Student: The target is an HPr family phosphocarrier protein from a Planctomycetota bacterium: MEVERTVTVSNKYGLHARASTVLVKTATQYESDVRLGREGGDDFVDAKSILGIMSMGAECGANLCLKAEGADATDALDAISDLFKRKFDEE

The starting nanobody, numbered sequentially, is: EVQLLESGGGLVQPGGSLRLSCAASGRTLSNYVVGWFRQAPGKGREFVATIRWSDGSTYYGDSVKGRFTISRDNSKNTAYLQMNSLRAEDTAVYYCAAHEIRKRGDPLGGFIVYWGQGTQVTVSS

This is the structural model for those sequences.
Amino acid sequence: MEVERTVTVSNKYGLHARASTVLVKTATQYESDVRLGREGGDDFVDAKSILGIMSMGAECGANLCLKAEGADATDALDAISDLFKRKFDEE
Amino acid sequence: EVQLLESGGGLVQPGGSLRLSCAASGRTLSNYVVGWFRQAPGKGREFVATIRWSDGSTYYGDSVKGRFTISRDNSKNTAYLQMNSLRAEDTAVYYCAAHEIRKRGDPLGGFIVYWGQGTQVTVSS
């Protein structure tokens, strides 16, 4: 099962080291493969890799595309979307 | 496959400098993100720095920003970590890693992160 969603970075400092670590920790709790790229972009990184996520340099206001495939893909993207909605608890 | 070989570690006094190298073989790094991680005794692996090979953009962990510089030499297929103003808390095994970038149409799954064997950096008087 493959799912795709758009999320917006709304926390002030974007996907800096702490937020990226939280994202990886959340993504790794699910069996599904999860990848992350810029909305409309062609390049994707593994959402379970801090190296990949940090390399995006996503700042506040960035629109990102999440893709997941696996048995728990919907649950994985729900959990990750919630992180973005909560601004990684950075307020 | 990509093989990564770190070098340049050693013993250095506080305030000193070291330059680590990460030589890649097997494939060129043009579609990769390369980075450095470190692991101090009894601690988890900590992100240090990353460079996107294609455009040279860099990002740093908060604990090393301003003191460490990651760079690349495309002709040698090698990444570098220049470490300045070293402190005792920088003591760790330093690992190089490479992550392949996938295109939108590529199949999901199969992401591989390649890791080097590590090189020891010890900052001690």
């Amino acid at each position: 099962m493959e799912v795709e969603r758009t999320v917006t970075v709304s926390n002030k400092y974007g996907l800096h080291a702490r937020a990226s670590t939280v994202l990886v920790k959340t993504a790794t709790q699910y069996e599904s493969d999860v990848r992350l790229g810029r909305e409309g972009g062609d390049d994707f990184v593994d959402a379970k890799s801090i190296l990949g996520i940090m390399s995006m340099g996503a700042e506040c206001g960035a629109n990102l595309c999440l893709k997941a495939e696996g048995a728990d893909a919907t649950d994985a993207l729900d959990a990750i979307s919630d992180l973005f909605k909560r601004k990684f608890d950075e307020e | 496959e990509v093989q990564l070989l770190e070098s340049g570690g050693g013993l250095v006094q506080p305030g000193g400098s070291l330059r680590l190298s990460c030589a890649a073989s097997g494939r060129t790094l043009s579609n990769y993100v390369v980075g450095w991680f470190r692991q101090a005794p009894g601690k988890g692996r900590e992100f240090v720095a990353t460079i996107r090979w294609s455009d040279g953009s860099t990002y740093y962990g908060d604990s090393v920003k301003g003191r460490f510089t990651i760079s690349r030499d495309n002709s040698k297929n090698t990444a570098y970590l220049q470490m300045n103003s070293l402190r005792a808390e920088d003591t760790a095994v330093y690992y190089c890693a490479a992550h392949e970038i996938r295109k939108r149409g590529d199949p999901l799954g199969g992401f591989i992160v390649y890791w080097g064997q590590g090189t020891q950096v010890t900052v001690s008087s």

Tutor: Every structure and outcome here comes from a prediction model, with no binding measured.

Student: Is the Arg102Lys/Gly109Arg design a better binder than the starting one, our baseline?

Tutor: No, they're predicted to be on par, so the baseline stays. In CDR3, Lys102 keeps arginine's positive charge near target Arg35 and its backbone hydrogen bond with target Phe44. Arg109, like the glycine before it, only grazes the target.

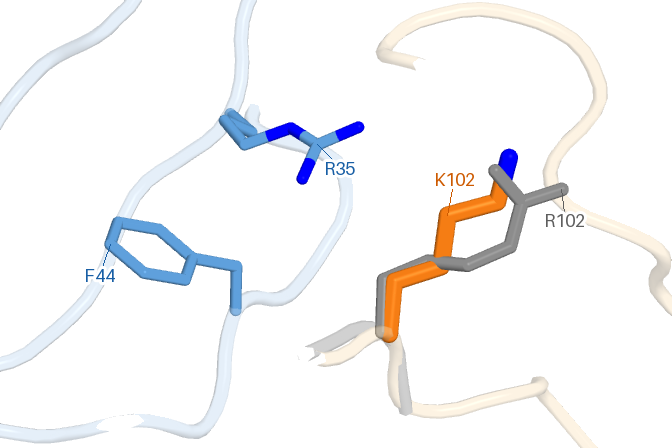
Arg102Lys by target Arg35 and Phe44, with the old side chain gray, the new one orange and target residues blue. Here and below, any dashes link polar atoms that lie close in one sampled model; only those that persist from model to model count as bonds in the text.

Student: Could Pro107Gln/Gly109Ser give a tighter hold?

Tutor: No, the predicted hold stays similar. Binder position 107 bonds to target Arg35 through its backbone, which glutamine can do as well as proline. Ser109 remains at the fringe.

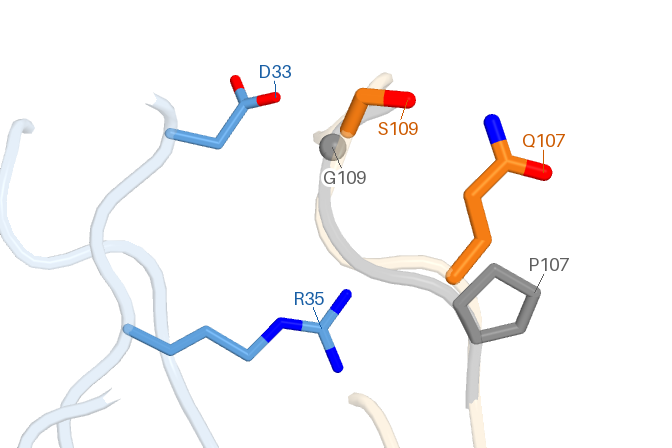
Pro107Gln and Gly109Ser near target Asp33 and Arg35.

Student: How does Thr50Tyr/Val113Ile fare?

Tutor: It fares worse in the model. In CDR2, Thr50 rests against target Met54; tyrosine also reaches Leu51 and Ser55 and bonds to the Met54 backbone. Ile113 settles against target Ser49. But binder Tyr59 loses target Ser55 and Gly57, so the added bulk may displace a neighbor.

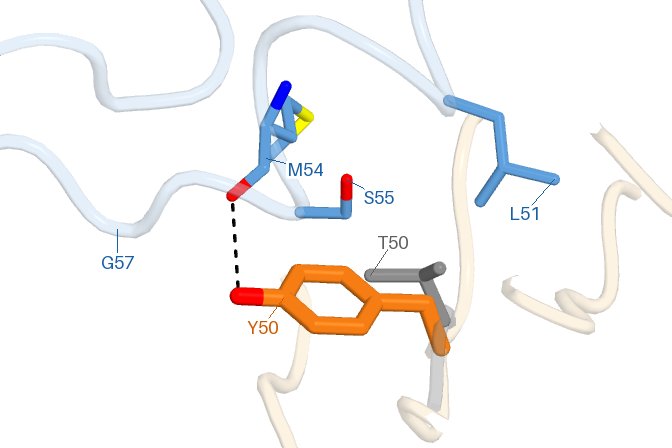
Thr50Tyr with target Leu51, Met54, Ser55 and Gly57.

Student: Does Ile101Leu/Arg104Asn/Leu108Gly/Phe111Trp improve binding?

Tutor: No, predicted binding stays about the same. Asn104 gives up arginine's salt bridge to target Glu4 but hydrogen-bonds to Asp42 and Lys67. Leu101 still lies against target Asp43, Gly108 sheds leucine's packing, and Trp111 adds a bond to target Asp33. Gains and losses may cancel.

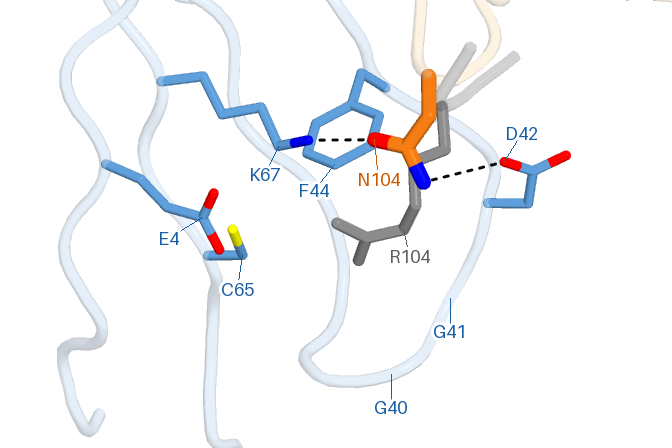
Arg104Asn with target Glu4, Asp42, Phe44 and Lys67.

Student: Is His99Lys/Leu108Phe a better binder than the baseline?

Tutor: No, it's predicted to be far poorer, with no reliable placement on the target. Binder His99 normally nestles against target Val45, Asp46 and Leu51, bonding to the Asp46 backbone. A flexible, charged lysine may suit that partly greasy spot badly, though Phe108, replacing a leucine against target Arg35 and Glu69, could also be responsible.

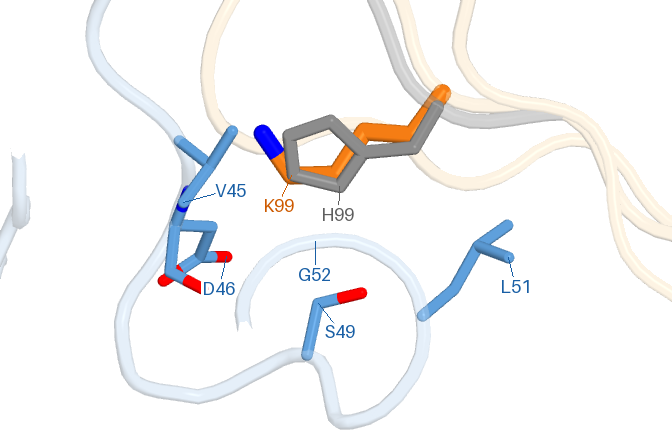
His99Lys overlaid on the baseline pose, near target Val45, Asp46 and Leu51.

Student: Could Gly35Val/Phe111Leu tighten the hold?

Tutor: No, the model expects a much looser hold and finds no convincing arrangement. Binder Gly35, in CDR1, sits just off target Leu51, where a side chain may not fit. Leu111 also removes a ring lying against target Arg35, Val45 and Asp46, and the effects can't be separated.

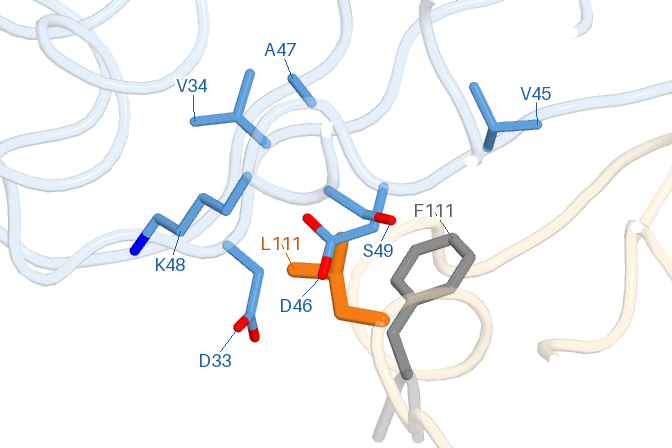
Phe111Leu overlaid on the baseline pose, near target Asp33, Val45 and Asp46.

Student: How does Tyr59Phe/Arg102Tyr/Lys103Arg/Arg104Leu compare?

Tutor: It fares far worse, and the predicted docking is uncertain. The baseline's positively charged 102 to 104 stretch runs along target Asp42, Asp43 and Phe44, with salt bridges to Asp43 and Glu4. Removing much of that charge beside an acidic surface is a plausible cause, though no mutation is isolated.

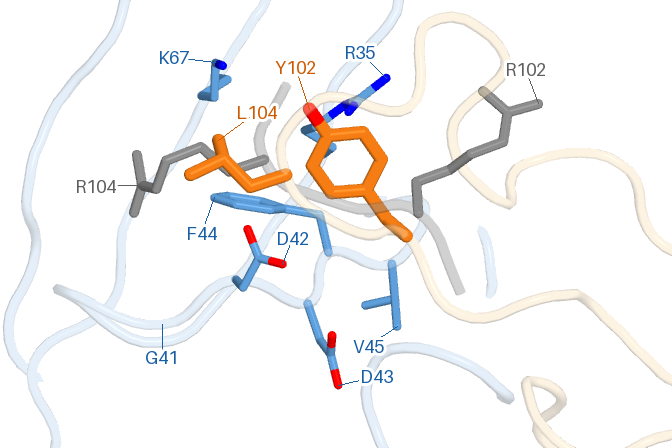
Arg102Tyr and Arg104Leu overlaid on the baseline pose, near target Arg35, Asp42, Phe44 and Lys67.

Student: Does Val33Trp/Thr50Tyr make it bind better?

Tutor: No, predicted binding is much worse, without a dependable pose. Binder Val33 and Thr50 meet the target helix at Leu51, Met54 and Ser55. Large rings probably overfill that space.

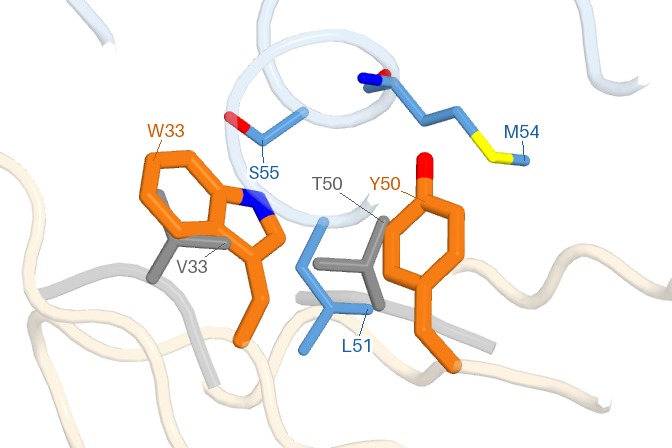
Val33Trp and Thr50Tyr by target Leu51, Met54 and Ser55.

Student: Is Asp106Glu/Phe111Tyr the better binder?

Tutor: No, they're computed to be on par. Glu106 preserves the backbone bond to target Arg35. Tyr111 gains a bond to the target's Phe44 backbone, while binder His99 and Arg104 lose bonds elsewhere.

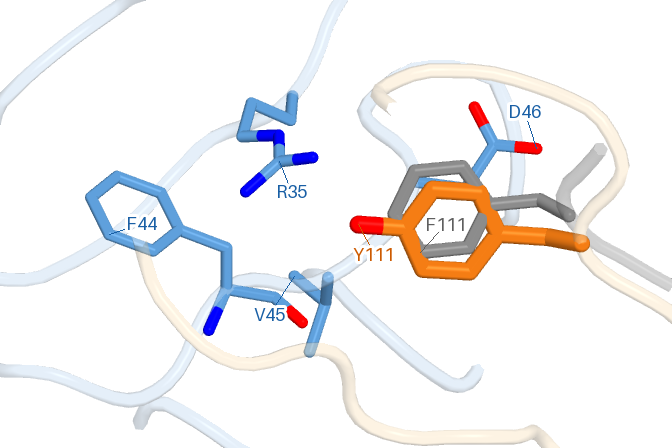
Phe111Tyr with target Arg35, Phe44, Val45 and Asp46.

Student: Could Gly109Asp/Phe111Tyr hold more tightly?

Tutor: No, the modelled hold stays similar. Tyr111 again bonds to the target's Phe44 backbone, without evident benefit. Asp109 brings a negative charge near target Asp33, with no obvious overall cost.

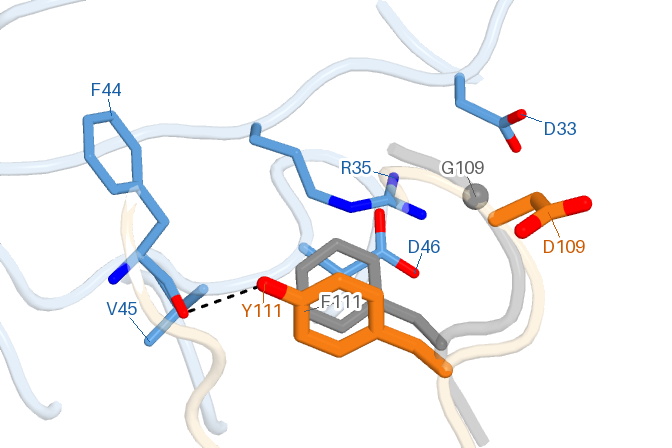
Gly109Asp and Phe111Tyr near target Asp33, Arg35 and Phe44.

Student: How does Tyr59His/Phe111Asp fare?

Tutor: It's predicted to fare better and becomes the baseline. The smaller His59 stays against target Met54 and Ser55 and adds a hydrogen bond to the Met54 backbone. Asp111 has no lasting contact, while binder Ile112 now meets target Asp46. So the ring at 111 is dispensable here, though either mutation could supply the gain.

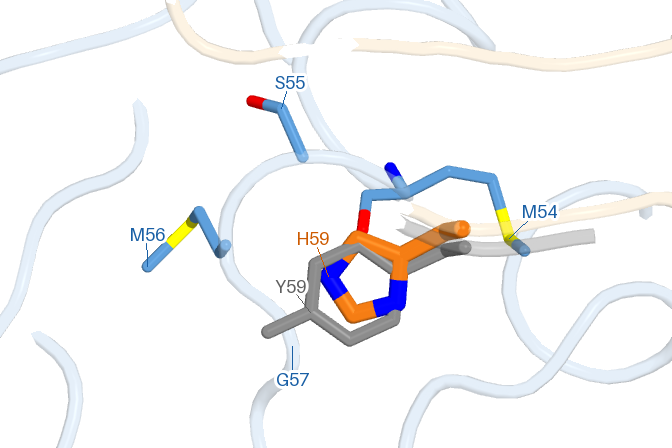
Tyr59His beside target Met54, Ser55, Met56 and Gly57.

Student: Does Val34Leu/Val113Glu improve binding?

Tutor: Yes, predicted binding goes up, and both mutations carry forward. Where valine only brushed target Ser49, Glu113 hydrogen-bonds to it, and binder His99 now does too. A polar partner for that hydroxyl seems the likelier explanation, since Leu34 remains marginal to target Leu51.

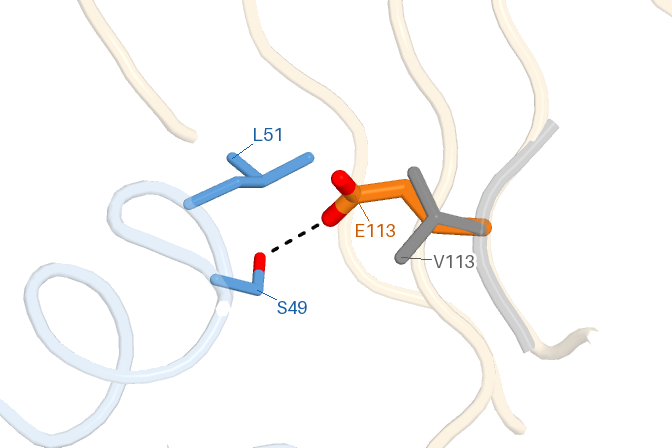
Val113Glu with target Ser49 and Leu51.

Student: Is Lys103Pro/Glu113Phe a better binder than this baseline?

Tutor: No, it's predicted to be far poorer, with no trustworthy pose. Proline cannot make Lys103's salt bridge to target Asp43 and constrains the loop, while phenylalanine cannot make Glu113's bond to target Ser49. Either loss could matter.

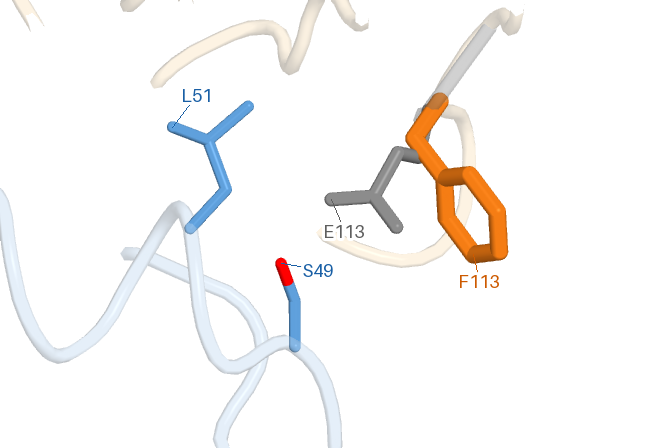
Glu113Phe overlaid on the baseline pose, near target Ser49 and Leu51.

Student: Could Arg104Gly/Ile112Pro give a tighter hold?

Tutor: No, the predicted hold is far looser and the placement unresolved. Glycine removes the side chain reaching target Glu4, Gly41 and Phe44. Asparagine was tolerated there, so polar contact may matter more than charge. Pro112 could also distort the loop where isoleucine meets target Asp46.

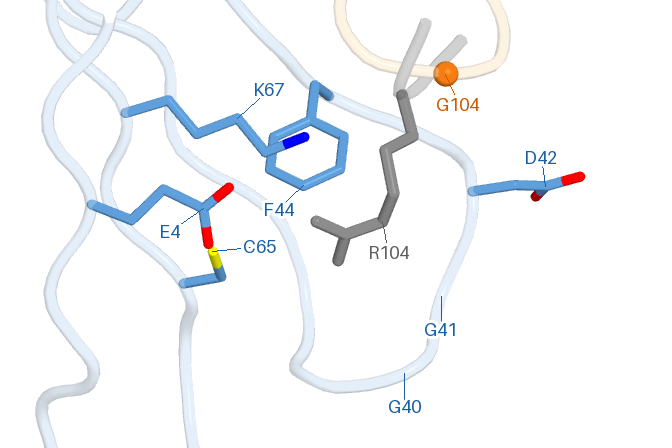
Arg104Gly with target Glu4, Gly41, Asp42 and Phe44.

Student: How does Ile101Phe/Arg102Asn compare?

Tutor: It fares much worse in the prediction, which settles on no clear complex. Binder Ile101 lies against target Asp43, and Arg102 pairs backbones with target Phe44. A bulkier 101 or an uncharged 102 may upset that pairing; the conservative leucine and lysine were tolerated.

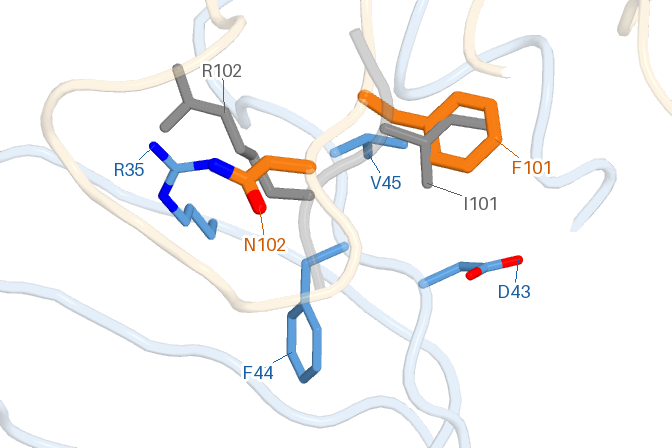
Ile101Phe and Arg102Asn near target Arg35, Asp43 and Phe44.

Student: Does Gly35His/Arg52Asn bind better?

Tutor: No, it's expected to bind far worse, with no credible pose. Asn52 cannot keep arginine's salt bridge to target Asp43, and His35 again puts bulk where glycine sits near target Leu51. Both are plausible causes.

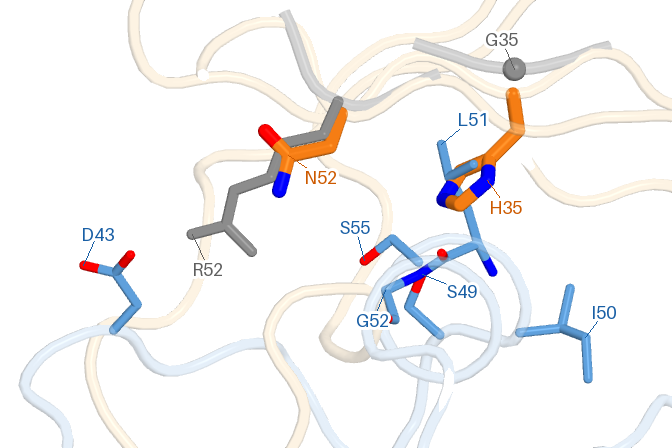
Gly35His and Arg52Asn overlaid on the baseline pose, near target Asp43 and Leu51.

Student: Is Asp55Asn/Ser57Arg/Glu100Arg/Leu108Pro a better binder?

Tutor: Yes, it's predicted to be better, making it the new baseline. Pro108 lies against target Asp33 and Glu69, giving up leucine's contacts with Arg35 and Lys67, and binder Arg102 gains a salt bridge to target Asp33. The other mutations make little or no contact, but their shift toward positive charge may suit this acidic surface. None can be credited alone.

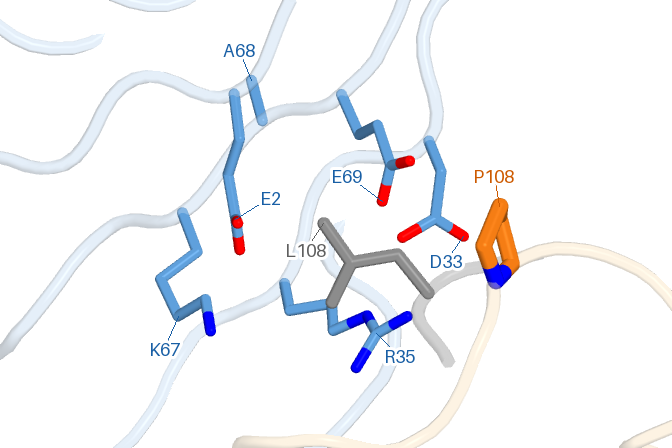
Leu108Pro with target Asp33, Arg35, Lys67 and Glu69.

Student: Could Thr50Trp/Arg100Leu/Arg102Gly/Gly109Phe tighten the hold?

Tutor: No, the computed hold is much looser. Gly102 keeps the backbone pairing with target Phe44 but loses the Asp33 salt bridge. Trp50 bonds to the target's Met54 backbone while binder His59 loses its packing on Ser55 and Gly57, echoing the crowding suspected with Tyr50. Leu100 and Phe109 offer almost no contact.

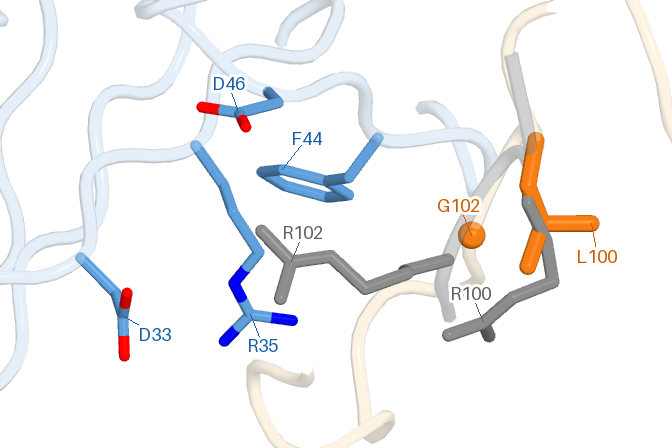
Arg100Leu and Arg102Gly near target Asp33, Arg35 and Phe44.

Student: How does His59Tyr/Asp106Glu fare?

Tutor: About equally in the model, so the baseline stays. Tyr59 trades histidine's bond, now to the target's Ser55 backbone, for contact with Met56, and Glu106 keeps its backbone bond to target Arg35. That cautions against crediting His59 alone for the earlier gain.

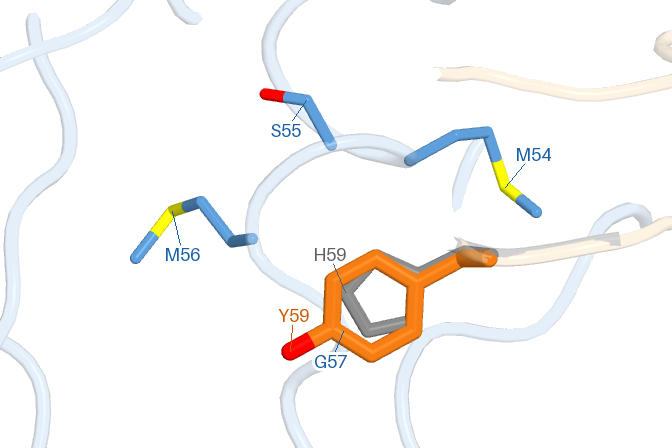
His59Tyr beside target Ser55, Met56 and Gly57.

Student: Which design is best overall?

Tutor: The one carrying Val34Leu/Asp55Asn/Ser57Arg/Tyr59His/Glu100Arg/Leu108Pro/Phe111Asp/Val113Glu. It is predicted to bind far better than the start, with a confidently modelled interface.

Its sequence is: EVQLLESGGGLVQPGGSLRLSCAASGRTLSNYVLGWFRQAPGKGREFVATIRWSNGRTHYGDSVKGRFTISRDNSKNTAYLQMNSLRAEDTAVYYCAAHRIRKRGDPPGGDIEYWGQGTQVTVSS

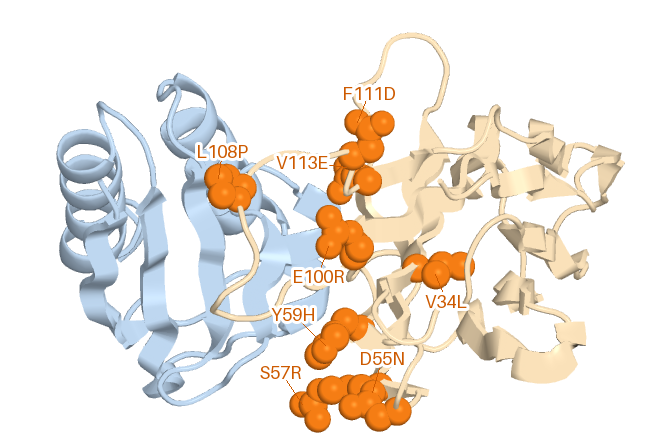
The final complex, with the target pale blue, the binder pale orange and side chains changed from the start as orange spheres.

Student: What does this target want from a binder?

Tutor: At the target's helical patch, Ile50 to Ser55, the predictions favor close packing: compact binder residues at 33 and 50, glycine at 35, the framework rings Phe37 and Phe47, and histidine or tyrosine at 59. Binder His99 bridges target Asp46 and Leu51 and, with Glu113, hydrogen-bonds to target Ser49.

Along the target's acidic edge, they favor CDR3 backbone bonds to Asp42, Phe44 and Arg35, supported by positive side chains: binder Arg52 and Lys103 for target Asp43, Arg102 for Asp33, and a polar 104, such as arginine reaching Glu4. Binder positions 106, 107, 109 and 111 accept some variety.

They disfavor added bulk at binder 33, 35 and 50, stripping charge from 52 or the 102 to 104 stretch, and greasy residues at 113. Since the mutations all came in combinations, each of these preferences remains an inference.